Substitutions in an antibody Fv directed at a bacterial acylphosphatase

The target is a bacterial acylphosphatase: MTTWRWVVEGRVQGVGFRYFTTHAARSLGLRGWVRNRADGTVEIEVTGDASAVARLRLRVEMGPPGAHVSRIEEEALNRQPLDPLTGQPVGEGFGTIR

The starting Fv, with its heavy chain (HC) and light chain (LC) each numbered sequentially, is: VH: QVQLQQPGAELVKPGASVKLSCKASGYIFDDYVMHWVKQRPGRGLEWIGRIIPEFGATKYNEKFKSKATLTVDKPSSTAYMQLSSLTSEDSAVYYCARLNIYPLFSIDYWGQGTTVTVSS VL: QAVVTQESALTTSPGETVTLTCRSSTGAIKTSNRVNWVQEKPDHLFTGLIGGYGSRVPGVPARFSGSLIGNKAALTITGAQTEDEAIYFCALYIVNRTVFGGGTKLTVL

This is the structural model for those sequences.
């Protein structure tokens, strides 16, 4: 089990990135969330099996059609994913949040 | 134990094509990225491109975009690179190399290389 | 069109500390460039040394360490040994591409 926070830079909002990420993460059995940030980036916190997290990382780097990923900032977390609005652990599954 | 097996040598004629193989063993092929790298004597290493085996997704160095085609055969855990329209500039040693994204983001294992000689 | 530059050659002696550097034409090297260090020994024997998150590949001796210093990436060999005579490449991840440096030939006398 491993937990990561990613901040995705580039042309990544308004191109279906959150839906793409949510769909991929659910198919891989991962828990966490994805959101758009006000600075134009997409932020992700994800936890799960190390192999599955690595596969999601590769999909995020590729991005959906119409996206252009220029940089991904990464941070390994010593905690589970937390809802950025409430500070509470997220439930099971993977979802888009505001 | 991770192994990337490449044929030792290929002798080919100018203008022909060659398909180089890289057979992976000792790990789950779909979990890693495969890179291809060219080495000529005294010229260091040139990145050709990479393929993500699970999706067949490729990226190429622009210099090699019309020269190289990367594919995989997932059932046999084998990566391939086809080089087309061979010239003497294509004579080199070609490596496959595995990228381990997590936890190290490391190009950790390399094949022994295939020496391609283009001779008239 | 990023160009990655390394010293062409360095000489050291057993027991000494030597630092190899790697510089990018696109600007300061950052953690997002996921700098890798790779060793080439005779007969095209390549092995990974340092991964893009800064850790040694399993099995690599503790005398090897990677760091970012100023605008450059650095590979430091603390207490060089004769078997460390090799060619060392850095590789940078730049968006969708990997760019190798020209390699540093390290001689240990």

All structures and binding outcomes described here are computational predictions, and none comes from an experiment.

The first mutant carries LC V57I, at a CDR-L2 position that makes no consistent contact with the target. The substitution is predicted to be neutral, and the starting sequence remains the working design. Isoleucine also stays clear of the target, so its extra methyl group probably has little to act on.

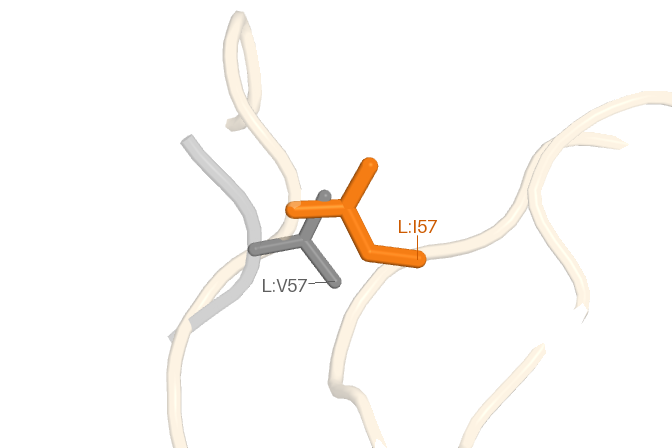
LC V57I, with no target residue near enough to draw; close-ups show the old side chain in gray, the new one in orange and target residues in blue. These views use one predicted model apiece and draw its polar contacts as dashes; the discussion ignores those that don't recur across predictions.

LC G54N gives a side chain to a CDR-L2 glycine that also lacks a stable target contact. The mutant ranks lower and is set aside. Asparagine gains no partner, while its neighbor LC Y53 loses its packing against target W4 and E74 and its hydrogen bond to the latter. Glycine may permit a loop shape that positions the tyrosine.

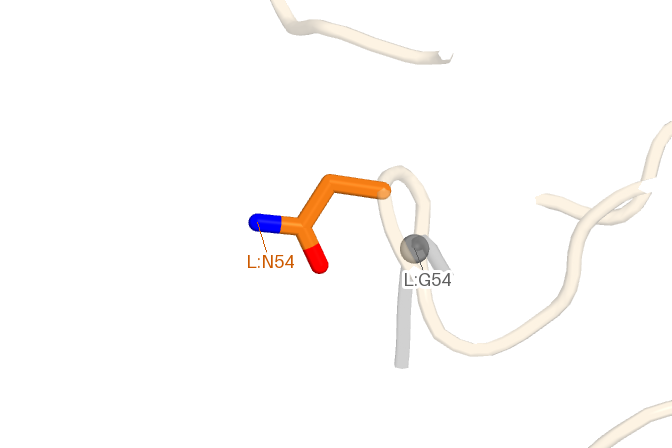
LC G54N, with no target residue within drawing distance.

The next mutant combines HC P103L in CDR-H3 with LC N96L in CDR-L3. The proline has no persistent target contact, and the asparagine only grazes target E61 and V69. The predicted effect is strongly positive, and both substitutions enter the working design.

LC L96 now packs against target E61, V69, S70 and I72, while HC L103 remains out of contact. The Fv shifts on the target: HC R50 forms a salt bridge with target E61, HC F55 reaches target M62, and HC Y102 trades target W4 for S51. Some packing by HC E54 and LC R34 is lost. Either the altered CDR-L3 or the release of proline's backbone constraint could drive this rearrangement, so neither substitution can be credited alone.

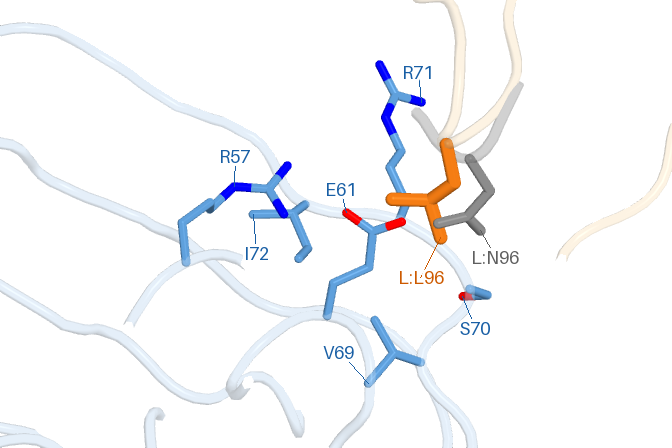
LC N96L, with the old binder overlaid on the new pose, beside target R57, E61 and V69 through I72.

HC Y102L is paired with LC R34N. The CDR-H3 tyrosine packs against target S51 and R55 and hydrogen-bonds to the latter; the CDR-L1 arginine forms a salt bridge with target E74, close to the like charge of target R57. This mutant ranks far worse and is dropped. Leucine settles against target A50 and A54 instead, and asparagine hardly reaches target E74. LC Y53 also loses its hydrogen bond, and HC A57 its contact with target M62. The loss of polar interactions at separate sites is a likely cause, though their shares are unknown.

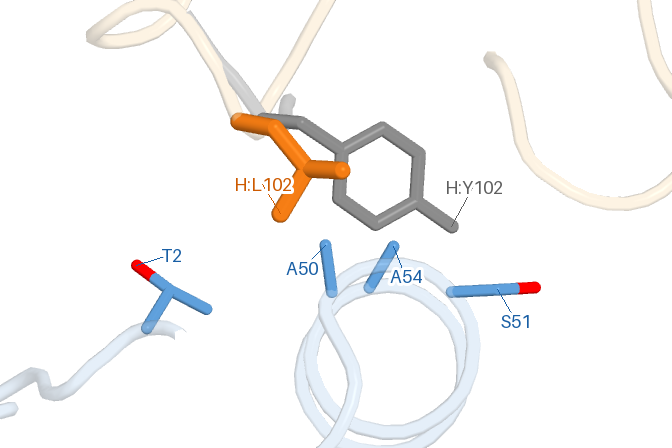
HC Y102L, with the old binder overlaid on the new pose, near target T2, A50, S51 and A54.

HC F55A removes a CDR-H2 ring that lies against target R59 and M62. The rank is essentially unchanged, and the working design keeps phenylalanine. Alanine still touches target M62, and HC I52 joins it there, perhaps compensating for the ring. The LC Y53 hydrogen bond disappears without evident cost.

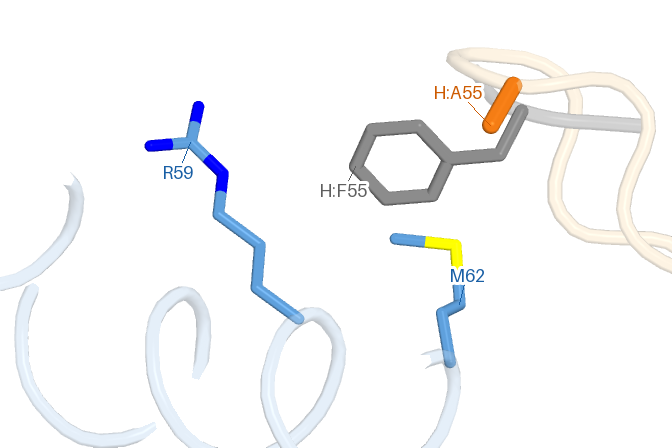
HC F55A beside target R59 and M62.

In CDR-H3, HC I101Q replaces an isoleucine that packs against target A54 and L58. The substitution is predicted to be strongly deleterious and is not kept. Glutamine touches the same residues, so the pattern of contacts does not explain the drop. Chemistry may: an amide pressed against this nonpolar helical surface gives up water, and neither target side chain can offer it a hydrogen bond in return.

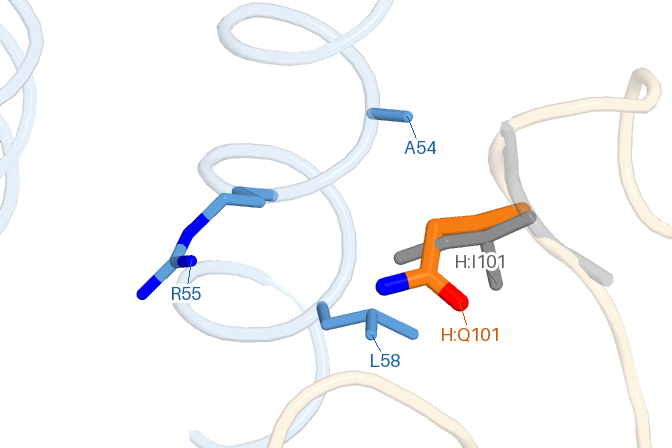
HC I101Q with target A54, R55 and L58.

LC L96G removes the recently introduced leucine side chain, which contacts target E61, V69, S70 and I72. The mutant ranks higher and becomes the working design. The glycine backbone hydrogen-bonds to target E61, LC Y93 and LC V95 pack against that same glutamate, and HC F105 reaches target L58. The HC R50 salt bridge is lost, as are the hydrogen bond of LC Y53 and its packing against target W4. Leucine's contacts are thus dispensable, and glycine probably lets CDR-L3 fit more closely around the glutamate.

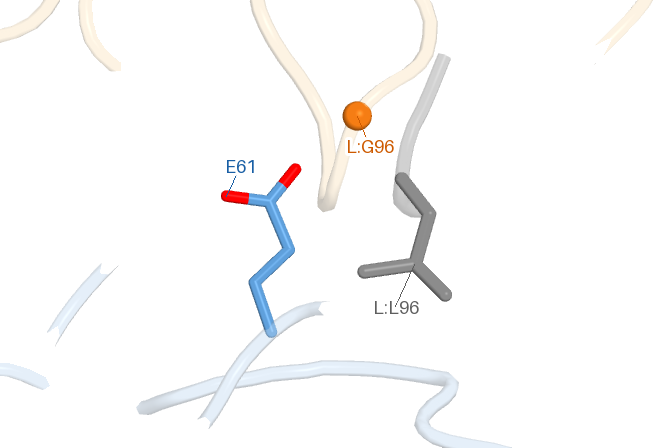
LC L96G, with the old binder overlaid on the new pose, next to target E61.

HC E54Y and HC F105W are introduced together. The CDR-H2 glutamate forms salt bridges with target R55 and R59, and the CDR-H3 phenylalanine rests on target R57 and L58. The mutant is far inferior by the score and is discarded. Tryptophan keeps the phenylalanine's partners, while the new tyrosine packs against target R55 but cannot pair with its charge. HC I101 and HC Y102 both lose hold of that arginine. Disruption around target R55 is a plausible cause, although tryptophan's bulk may also contribute.

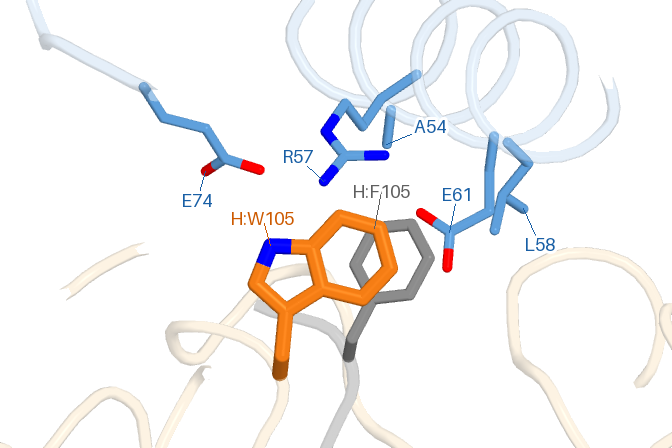
HC F105W among target A54, R57, L58, E61 and E74.

LC S55N alters a CDR-L2 serine with no lasting target contact. The predicted effect is negligible, so serine stays. Asparagine makes no contact either, as might be expected for an exchange of small polar residues outside the interface.

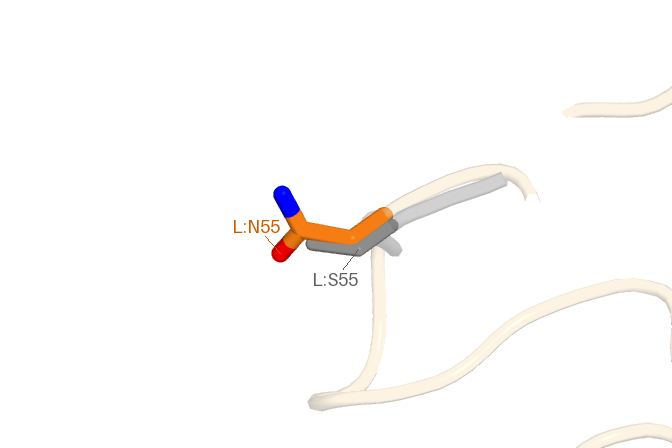
LC S55N, with no target residue close enough to show.

LC T98F puts an aromatic ring in place of a CDR-L3 threonine that does not engage the target. It is predicted to be beneficial and joins the working design. Phenylalanine makes no regular target contact itself. However, LC Y53 regains its packing against target W4 and its hydrogen bond to target E74, which LC S32 now touches too, while HC I101 and HC F105 lose contact with target L58. The benefit appears indirect, possibly arising from altered packing within the Fv.

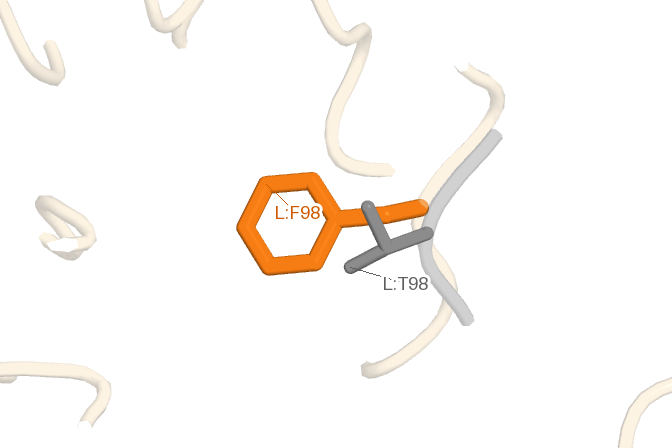
LC T98F, with no target residue in drawing range.

LC K30R changes a CDR-L1 lysine that sits near the positive charge of target R71. The mutant ranks about level with the working design and is not adopted. Arginine leaves the same charges side by side, so any repulsion presumably persists.

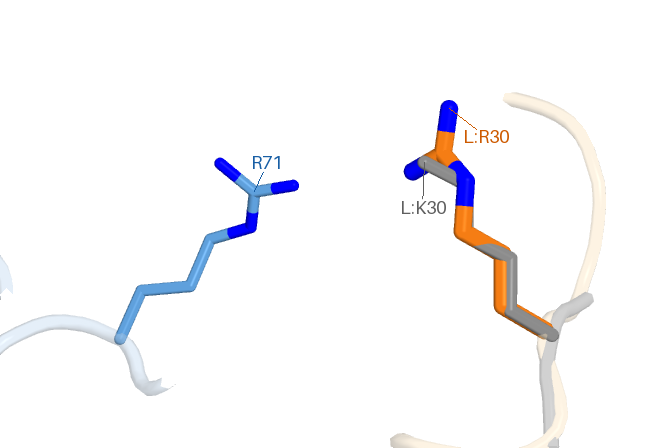
LC K30R near target R71.

HC D31Q is combined with LC V95H. The CDR-H1 aspartate forms a salt bridge with target R55, and the CDR-L3 valine packs against target E61, V69 and R71. The predicted effect is negative, and neither is retained. Glutamine only brushes target R55. Histidine contacts target E61, S70 and R71 and hydrogen-bonds to the serine's backbone, while HC I101 and HC F105 return to target L58. The lost salt bridge may outweigh these gains, but histidine could also suit its site less well than valine.

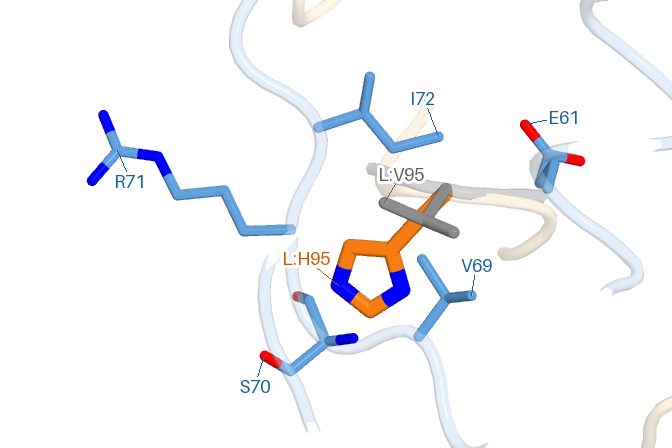
LC V95H beside target E61 and V69 through I72.

Another pairing joins HC I52L in CDR-H2 with HC F105E. The isoleucine touches target L58, and the phenylalanine touches target R57. Together they are predicted to be neutral, leaving the working design as it is. Leucine preserves the isoleucine's contact, whereas glutamate gives up the ring's packing and lies near the like charge of target E61. The contacts do not explain why this goes unpenalized.

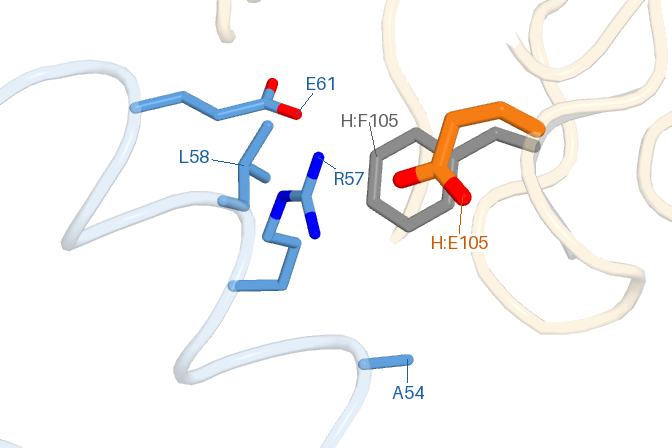
HC F105E with target A54, R57, L58 and E61.

LC S32G removes a CDR-L1 side chain that rests against target E74. The rank hardly moves, and serine is retained. Glycine makes only glancing contact with the glutamate, which suggests that the serine's packing contributes little.

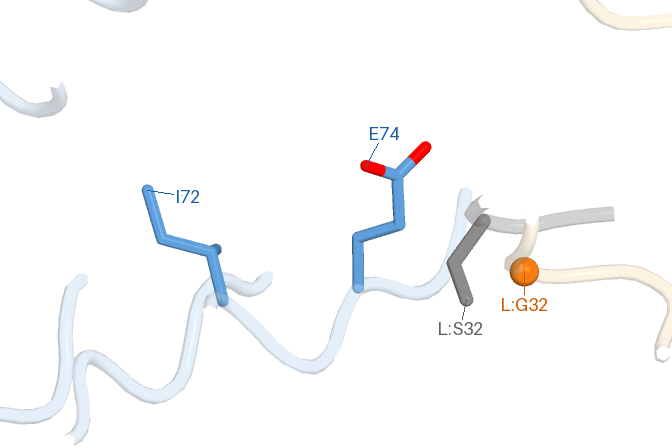
LC S32G near target I72 and E74.

HC I52L appears again, now with HC Y102F. The isoleucine packs against target L58, and the tyrosine contacts target S51 and R55, with a hydrogen bond to the arginine. The mutant is comparable by the score and is not carried forward. Leucine touches target L58 and M62, and phenylalanine covers target S51, A54 and R55. Both the hydrogen bond and the salt bridge from HC E54 to target R55 are lost. The ring may matter more than its hydroxyl, unless the added packing masks a cost.

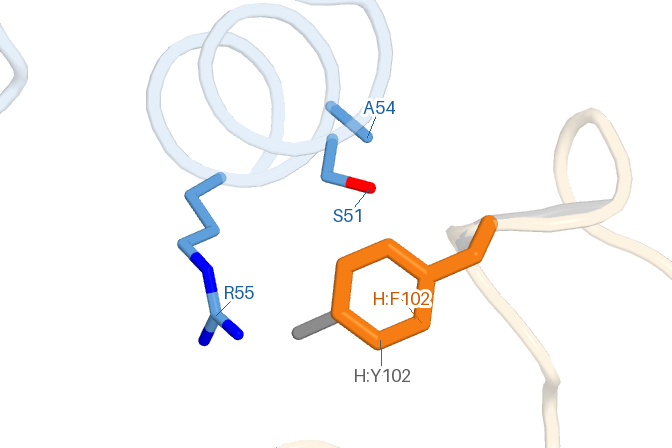
HC Y102F against target S51, A54 and R55.

LC R34K exchanges the arginine that pairs with target E74 and lies near target R57. The substitution is predicted to be neutral, and arginine stays. Lysine reproduces both the salt bridge and the proximity of like charges, suggesting that a long cationic side chain of either kind serves here.

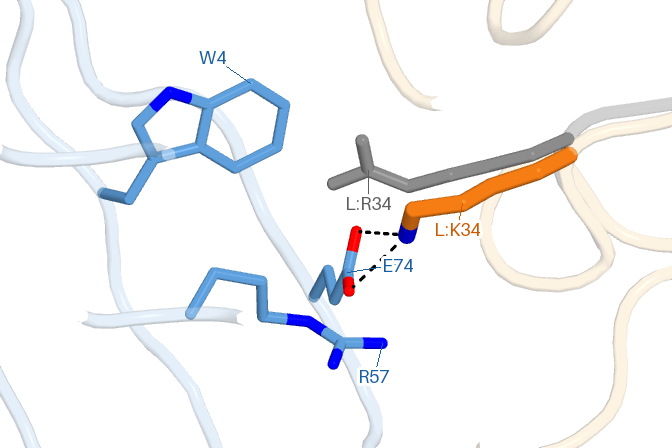
LC R34K with target W4, R57 and E74.

The best design overall carries HC P103L, LC N96G and LC T98F, and ranks far higher than the start in predicted binding: VH: QVQLQQPGAELVKPGASVKLSCKASGYIFDDYVMHWVKQRPGRGLEWIGRIIPEFGATKYNEKFKSKATLTVDKPSSTAYMQLSSLTSEDSAVYYCARLNIYLLFSIDYWGQGTTVTVSS VL: QAVVTQESALTTSPGETVTLTCRSSTGAIKTSNRVNWVQEKPDHLFTGLIGGYGSRVPGVPARFSGSLIGNKAALTITGAQTEDEAIYFCALYIVGRFVFGGGTKLTVL

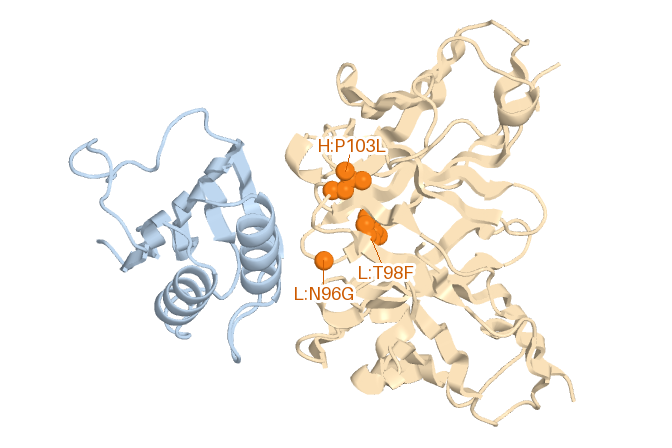
The final complex, with the target in pale blue, the binder in pale orange and the side chains that differ from the start as orange spheres.

Against this target, the predictions favor nonpolar side chains along the helix bearing target A54, L58 and M62. The clearest case is HC I101, with HC V33, HC I52 and HC F55 supplying further packing, although the last can shrink to alanine. They also appear to favor an aromatic ring at HC 102 and acidic residues at HC 31 and HC 54, facing the basic patch of target R55 and R59. The evidence for these preferences comes from paired substitutions.

On the light chain, the favored arrangement presents a positive charge at LC 34 and a tyrosine at LC 53 to target E74, and surrounds target E61 with LC Y93 and LC V95. Positions with little direct contact matter too: the predictions prefer glycine at LC 54 and LC 96 and phenylalanine at LC 98, while the separate value of HC L103 is untested. They argue against a polar amide at HC 101, and against combinations that strip the charged partners from target R55 or E74, even when new contacts form in their place.